User: Which surface of the chaperone NapD does this nanobody cover?

Target: MTDEIHIASLLVQVAPESLEDLSQWAGAHPEAEVRGTDPAGKLVLITESEGRQPILDLMDACRDRPGVFTVNLIYHEILNAQEADQPEEIQP

Starting nanobody: EVQLLESGGGEVQPGGSLRLSCAASGFTGFFYIQSWYRQAPGKQREWVSTITRLGNTIYAESVKGRFTISRDNAKNTLYLQMSSLRAEDTAVYYCATLLISASVEAVDPTEYWGQGTLVTVKP

Here is the predicted structure of the unmutated complex.
Amino acid sequence: MTDEIHIASLLVQVAPESLEDLSQWAGAHPEAEVRGTDPAGKLVLITESEGRQPILDLMDACRDRPGVFTVNLIYHEILNAQEADQPEEIQP
Amino acid sequence: EVQLLESGGGEVQPGGSLRLSCAASGFTGFFYIQSWYRQAPGKQREWVSTITRLGNTIYAESVKGRFTISRDNAKNTLYLQMSSLRAEDTAVYYCATLLISASVEAVDPTEYWGQGTLVTVKP
């Protein structure tokens, strides 16, 4: 449980007039941070959690916000102290 | 251009302490994770510790309880406080940072590495 950290990026497509309110709402979540926005109605969030469920809950909450068209998971990394967060024998 | 510069290495007696620093400059994106690695002579590089963007920390078992990773966001500097040092901690220590562009179009992060700082724990 605590030996896995899930890092994810979410792409939210939203009506442009709702973007600022969505950005402020998303940034108020302690498990998330707004990575960037595009005035045409795109918002990218970074999330961190001890498992998958908080990511799914945030995606569902985003989908319920006014003006949101889609919410997609575009990056997901799992950090585990025992293995896989290290590159496989990657050398410079 | 992104640059990572380690400092703080040196020679120390067993049981001693050192604090390593990794100053970052030249970036305009977000980091996902920042890490310390080390490489002893003739060995493969091994992971030491990671701190995430939101401040979560993870340690290799061999250093847990002796090393503390931290950062100062105002100075863009990553730290590794090492204590209770042992001969097997002798290595070149590297910082690494996983960055992604601020652009909403970027999908893959890029990994950057510093040049390393030598820590020698005398026998």

Model: It covers mainly beta strands, where the target's I5, I7, V44, I46, Y75 and L79 offer hydrophobic surface beside the charged E33, R35, K42 and E48. All three of the binder's CDR loops take part. Numbering is sequential along each chain and follows no antibody scheme. None of these binders has been made or tested; structures and outcomes alike are computed.

User: The first candidate has L54Y and V104L. In CDR2, L54 rests against the target's E31 and E48, with a backbone hydrogen bond to E48. In CDR3, V104 sits against the target's G36, T37, K42 and V44. Suppose both edits are present. Is this a poorer binder?

Model: Yes, a poorer one by prediction, so the starting design is still the current lead. No reliable placement emerges. One or both larger side chains may fit badly, but there are no new contacts to judge by.

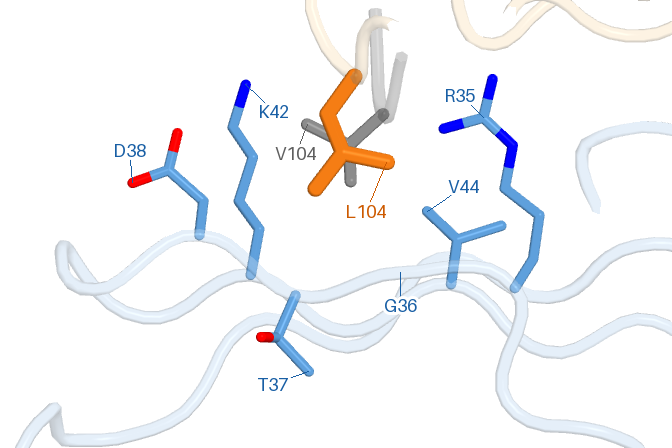
V104L is shown near target residues G36, T37, K42 and V44, with the old side chain gray, the new one orange and the target's residues blue. Only one of the repeated predictions is pictured each time, with dashes for its possible hydrogen bonds; only those that persist from model to model count as bonds in the text.

User: Take Y32T, T52P, E105D and A106D. Y32 in CDR1 touches target I7, I46 and Y75 and hydrogen-bonds to S9. T52 in CDR2 touches target I5 and I7 and hydrogen-bonds to E48. In CDR3, E105 forms a salt bridge with target K42, and A106 grazes target R35. Would these edits likely compromise the binder's hold?

Model: Yes, the predicted hold is far weaker, and they are dropped. The binding geometry is uncertain. Threonine cannot fill an aromatic ring's space, and proline lacks a hydroxyl and constrains the backbone, so either could contribute.

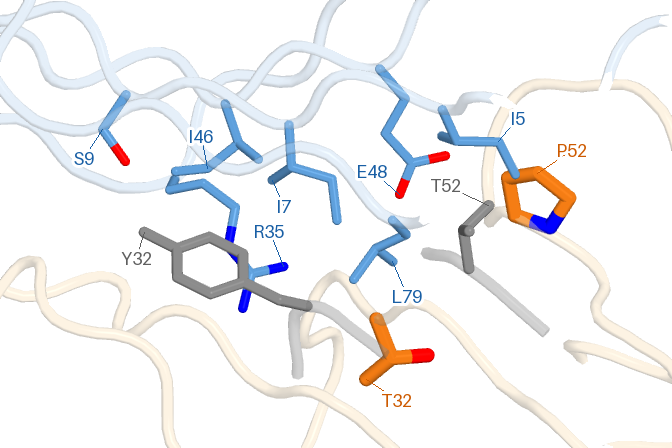
Y32T and T52P are shown with target I5, I7, S9, I46 and E48.

User: Another candidate combines F30D, T52K, N56K and S101A. F30 in CDR1 lies against target R35 and I46, the binder's T52 and N56 both hydrogen-bond to target E48, and S101 in CDR3 brushes target R35. Is this likely to hurt the interaction?

Model: Yes, it is predicted to hurt badly, and the current lead stays. No dependable pose appears. Lysines might seem suited to a glutamate, but they may be too long to replace two short hydrogen-bonding groups.

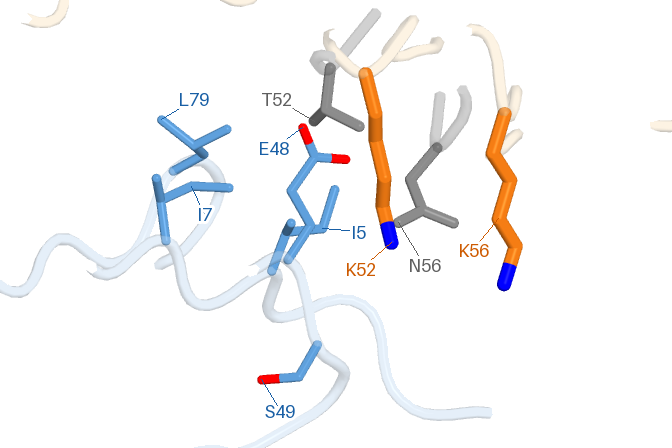
T52K and N56K are shown with target I5, I7 and E48.

User: Consider F31Y, T57I, S103T and E111D. F31 in CDR1, T57 in CDR2 and E111 in CDR3 have no lasting contact, while the backbone of S103 hydrogen-bonds to target R35. Would this candidate outcompete the current lead?

Model: Yes, by prediction it would, and all four edits are carried forward. Y31 lies against target I7, R35, I46 and E48 and hydrogen-bonds to E48. I57, T103 and D111 only skim the target.

The pose also shifts. The backbone bond to target R35 now comes from the binder's G29, binder K64 forms a salt bridge with target D3, and binder R53 nears the like-charged target R35. Binder F30 eases off target R35, and binder Y32 leaves target I7 and I46. Tyrosine 31 plausibly suits a patch where hydrophobic residues border an acid, though its share of the gain is not isolated.

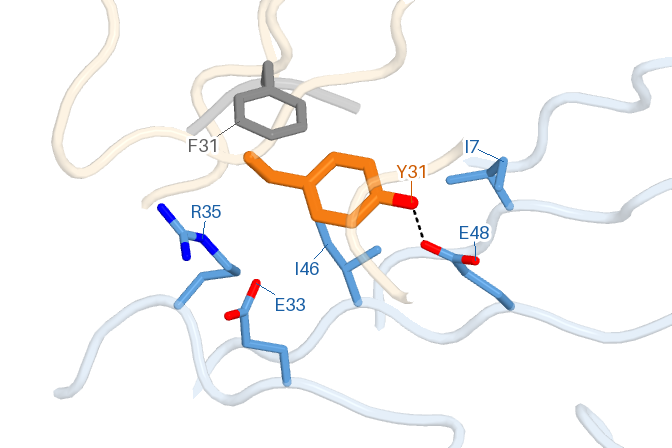
F31Y is shown with target I7, R35, I46 and E48.

User: Suppose I57Y, I58W, I100L and T103F are present. In CDR2, I57 grazes target M1 and I5, while I58 nestles against target D3, E4, I5, N80 and A81. In CDR3, I100 contacts target I46 and Y75, and T103 just reaches target V44. Does the nanobody become a poorer binder?

Model: Yes, a far poorer one is predicted, so none is kept. The candidate has no trustworthy placement. Three new aromatic rings may crowd the interface, but that is only an inference.

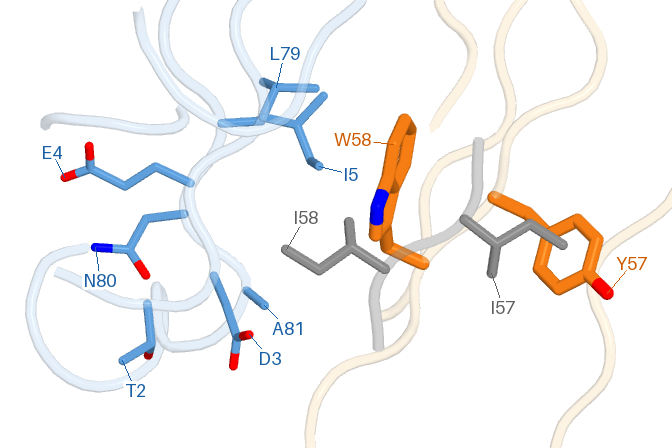
I58W and I57Y are shown with target D3, E4, I5, N80 and A81.

User: Would I58L with P109V likely compromise the hold? I58 occupies that same site around target I5 and A81, and P109 in CDR3 rests on target Y75.

Model: Yes, the modelled hold loosens, and the current lead stands. L58 touches target D3, I5 and L79, V109 still meets target Y75, and the binder's A102 loses its packing against target R35. Losing proline's rigidity may unsettle CDR3, although the two edits are not separated.

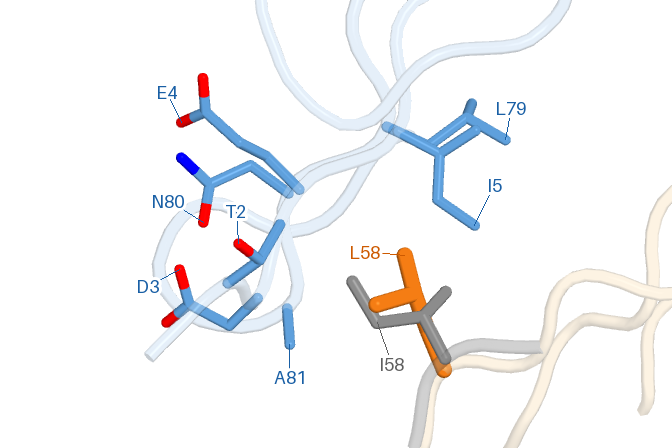
I58L is shown with target D3, I5, L79 and A81.

User: Are G29E and V107S likely to hurt the interaction? G29 in CDR1 bonds to target R35 through its backbone, and V107 in CDR3 lies on target I74 and Y75.

Model: Yes, they are expected to hurt it, and both are left out. E29 keeps the backbone bond, but S107 makes no stable contact and the binder's V104 comes away from target V44. Serine is probably too small and polar to anchor the loop on this hydrophobic patch.

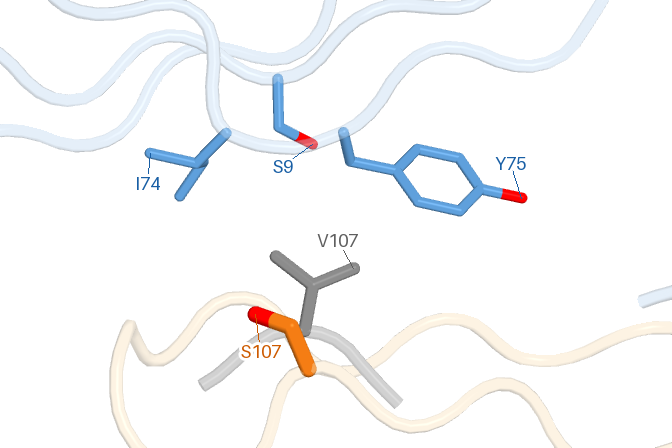
V107S is shown with target S9, I74 and Y75.

User: Would a candidate with L54S and I100Y outcompete the current lead? L54 leans on target E31 and E48, and I100 spans target I46 and Y75.

Model: No, it is predicted to lose by a wide margin. S54 hydrogen-bonds to target E48 but gives up leucine's packing, and Y100 retains only target I46. Target E48 also loses its packing with binder Y31 and its backbone bond from binder R53, and the salt bridge from binder K64 to target D3 disappears. The altered shapes seem to disturb the fit well beyond the edited sites.

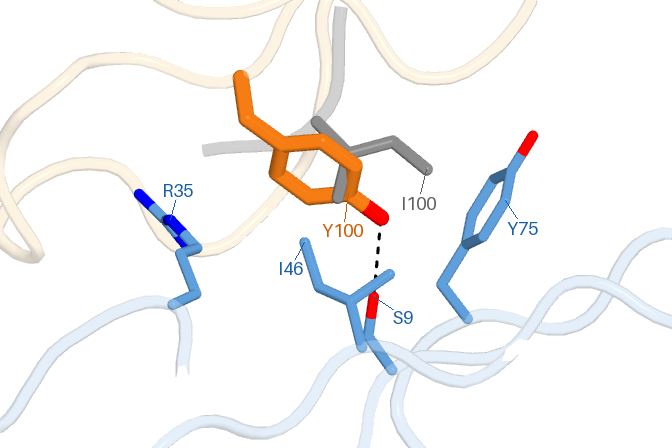
I100Y is shown with target I46 and Y75, with the old binder laid onto the new pose.

User: Suppose F30L and V107I are present. F30 now only brushes target R35, and V107 covers target I74 and Y75. Is the result a poorer binder?

Model: No, it is predicted to be about as good as before, and the current lead is retained. Both new residues repeat the old contacts. Position 30 appears to need no ring in this pose, and isoleucine preserves valine's branched, hydrophobic character.

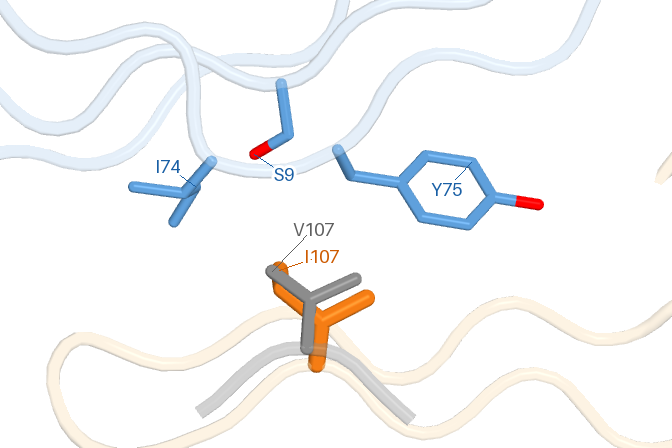
V107I is shown with target S9, I74 and Y75.

User: Next come R53N and P109M. R53 in CDR2 forms a salt bridge with target E33, sits near R35 and bonds to E48 through its backbone. P109 touches target Y75. Would the pair likely compromise the hold?

Model: Yes, a weaker hold is predicted, and neither is kept. N53 scarcely reaches target E33 and E48, while M109 stays on target Y75. The binder's Y31 and A102 both lose packing against target R35. Removing the positive charge is a plausible cause, as is removing the proline.

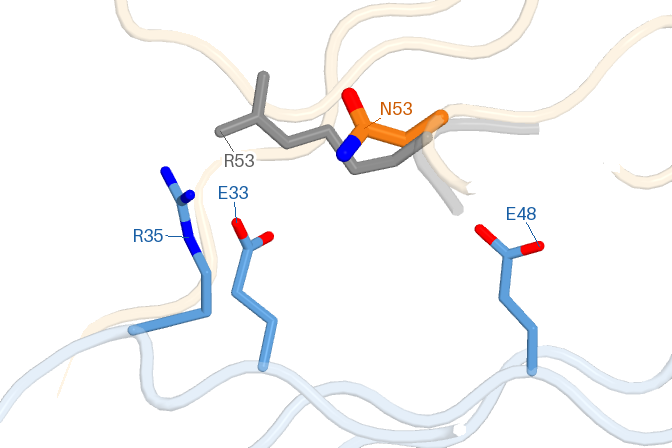
R53N is shown with target E33, R35 and E48.

User: Is G29W with Y31F likely to hurt the interaction? G29 has its backbone bond to target R35, and Y31 contacts target I7, R35, I46 and E48, hydrogen-bonding to the last.

Model: Yes, the computed interaction suffers, so the current lead stays. W29 keeps the backbone bond, while F31 touches only target I7 and I46. This suggests that the tyrosine hydroxyl matters as a partner for target E48, though tryptophan's bulk may also cost something.

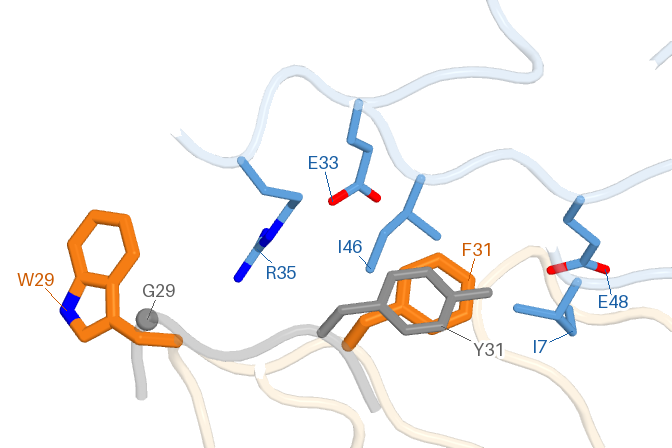
Y31F and G29W are shown with target I7, R35, I46 and E48.

User: Would R53S with L54D outcompete the current lead? R53 pairs with target E33, and L54 lies against target E31 and E48.

Model: No, this candidate is expected to lose heavily, and it settles into no convincing pose. Removing a positive charge and adding a negative one beside three target glutamates probably makes CDR2 repel this surface.

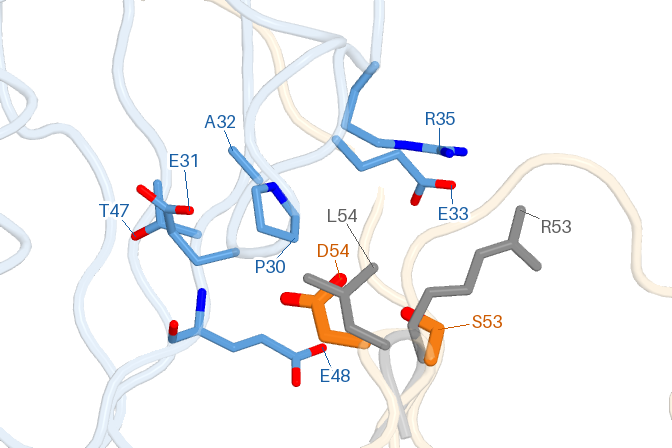
L54D and R53S are shown with target E31, E33 and E48, with the variant laid onto the earlier design's pose.

User: Suppose I57T and I58R are present. I57 skims target M1 and I5, and I58 contacts target D3, E4, I5, N80 and A81. Would the binder be poorer?

Model: Yes, poorer in the prediction, and both are discarded. T57 has no persistent contact. R58 keeps target D3 and I5 and gains a salt bridge to target E50, but loses the other contacts. The new charge pair apparently does not make up for replacing two hydrophobic side chains.

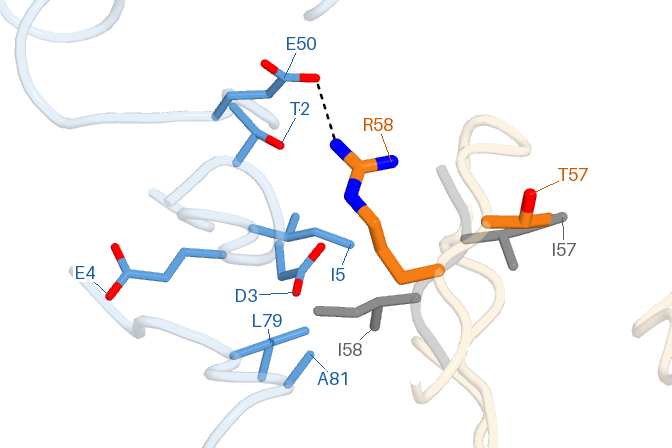
I58R and I57T are shown with target D3, I5, E50 and A81.

User: Would F30Y and T52V likely compromise the hold? F30 grazes target R35, while T52 touches target I5 and E48 and hydrogen-bonds to E48.

Model: Yes, severely, according to the prediction, so the current lead remains. Y30 still only grazes target R35. V52 contacts target I7 and E48 without the hydrogen bond, and the binder's N56 loses its bond to that glutamate too. Valine is close to threonine in shape, so the missing hydroxyl is the likeliest explanation.

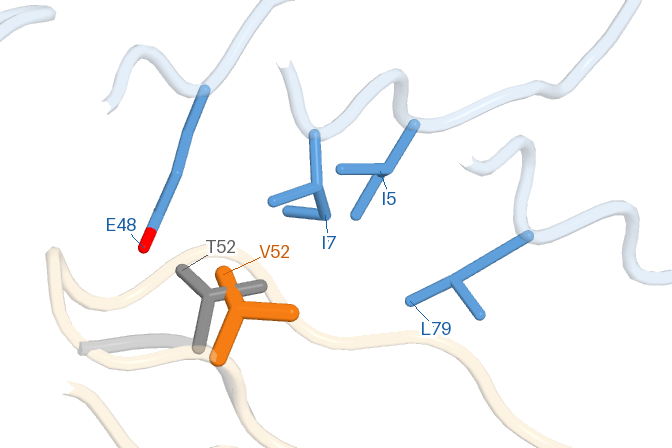
T52V is shown with target I5, I7 and E48.

User: Consider R53K and L98E. R53 pairs with target E33, near R35, and makes a backbone bond to E48. L98 in CDR3 lightly touches target Y75. Would this candidate outcompete the current lead?

Model: Yes, it is predicted to, and it becomes the current lead. K53 keeps the packing and salt bridge with target E33 and remains near R35, though the backbone bond is gone. E98 sits close to the like-charged target E77. Lysine preserves the charge pairing, but these contacts do not explain the gain.

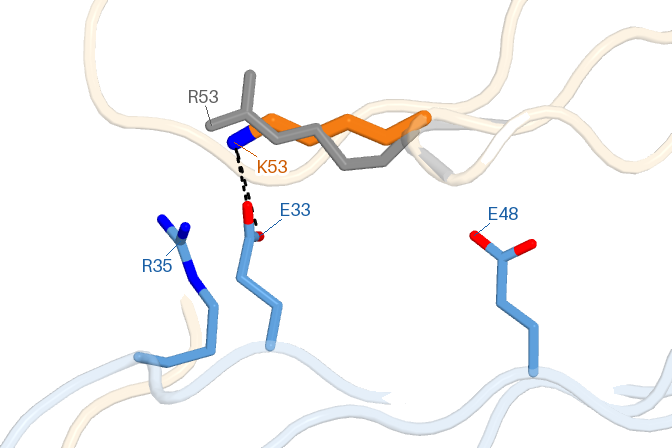
R53K is shown with target E33, R35 and E48.

User: Are G29D and I58L likely to hurt the interaction? In the current lead, G29 bonds through its backbone to target R35, and I58 rests on target I5 and L79.

Model: No, they are actually predicted to help, and both are kept. D29 retains the backbone bond, and L58 touches target D3 as well as I5 and L79. An acid near target R35 may be favorable, although no salt bridge appears. Neither edit can take sole credit: I58L and the similar G29E each appear in a losing candidate, so the accompanying residues probably matter.

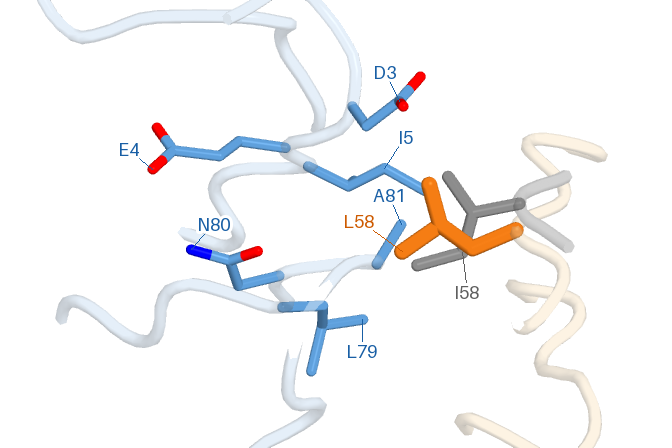
I58L is shown with target D3, I5 and L79.

User: Which design is best overall?

Model: The one just reached, which carries G29D, F31Y, R53K, T57I, I58L, L98E, S103T and E111D. It is predicted to bind far better than the start, with a confidently modelled interface in which E98 also hydrogen-bonds to target Y75.

Final nanobody: EVQLLESGGGEVQPGGSLRLSCAASGFTDFYYIQSWYRQAPGKQREWVSTITKLGNILYAESVKGRFTISRDNAKNTLYLQMSSLRAEDTAVYYCATELISATVEAVDPTDYWGQGTLVTVKP

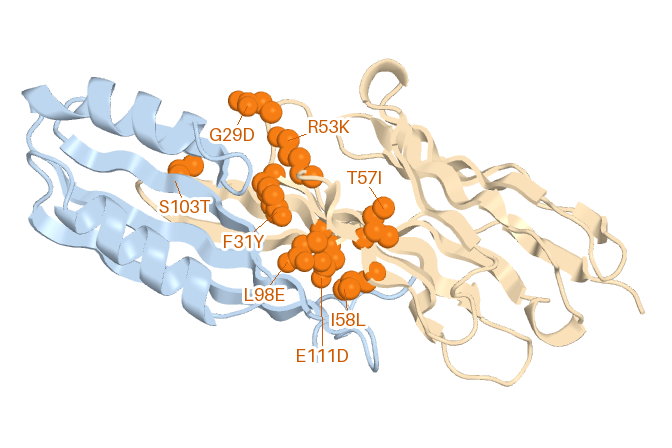
The whole final complex is shown with the target pale blue, the binder pale orange and the side chains that differ from the start as orange spheres.

User: What does this target want from a binder?

Model: The predictions favor surrounding target E48 with hydrogen bonds, from the binder's Y31, T52 and N56 and the backbone of L54. They also favor a positive side chain at binder position 53 facing target E33, and leucine at 54 against target E31. Position 29 reaches target R35 through its backbone with every residue tried.

Around this polar center, they favor moderately sized hydrophobic side chains: binder L58 on target I5 and L79, binder I100 on target I46 and Y75, and binder V104 near target V44. Valine or isoleucine at binder position 107 covers target I74 and Y75, with proline at 109 alongside.

They disfavor losing the hydroxyl at binder position 31 or 52, making CDR2 more negative beside the target's glutamates, placing serine at 107, and putting aromatic rings at 54, 58 or 100. Because every candidate combines edits, each of these preferences remains an inference.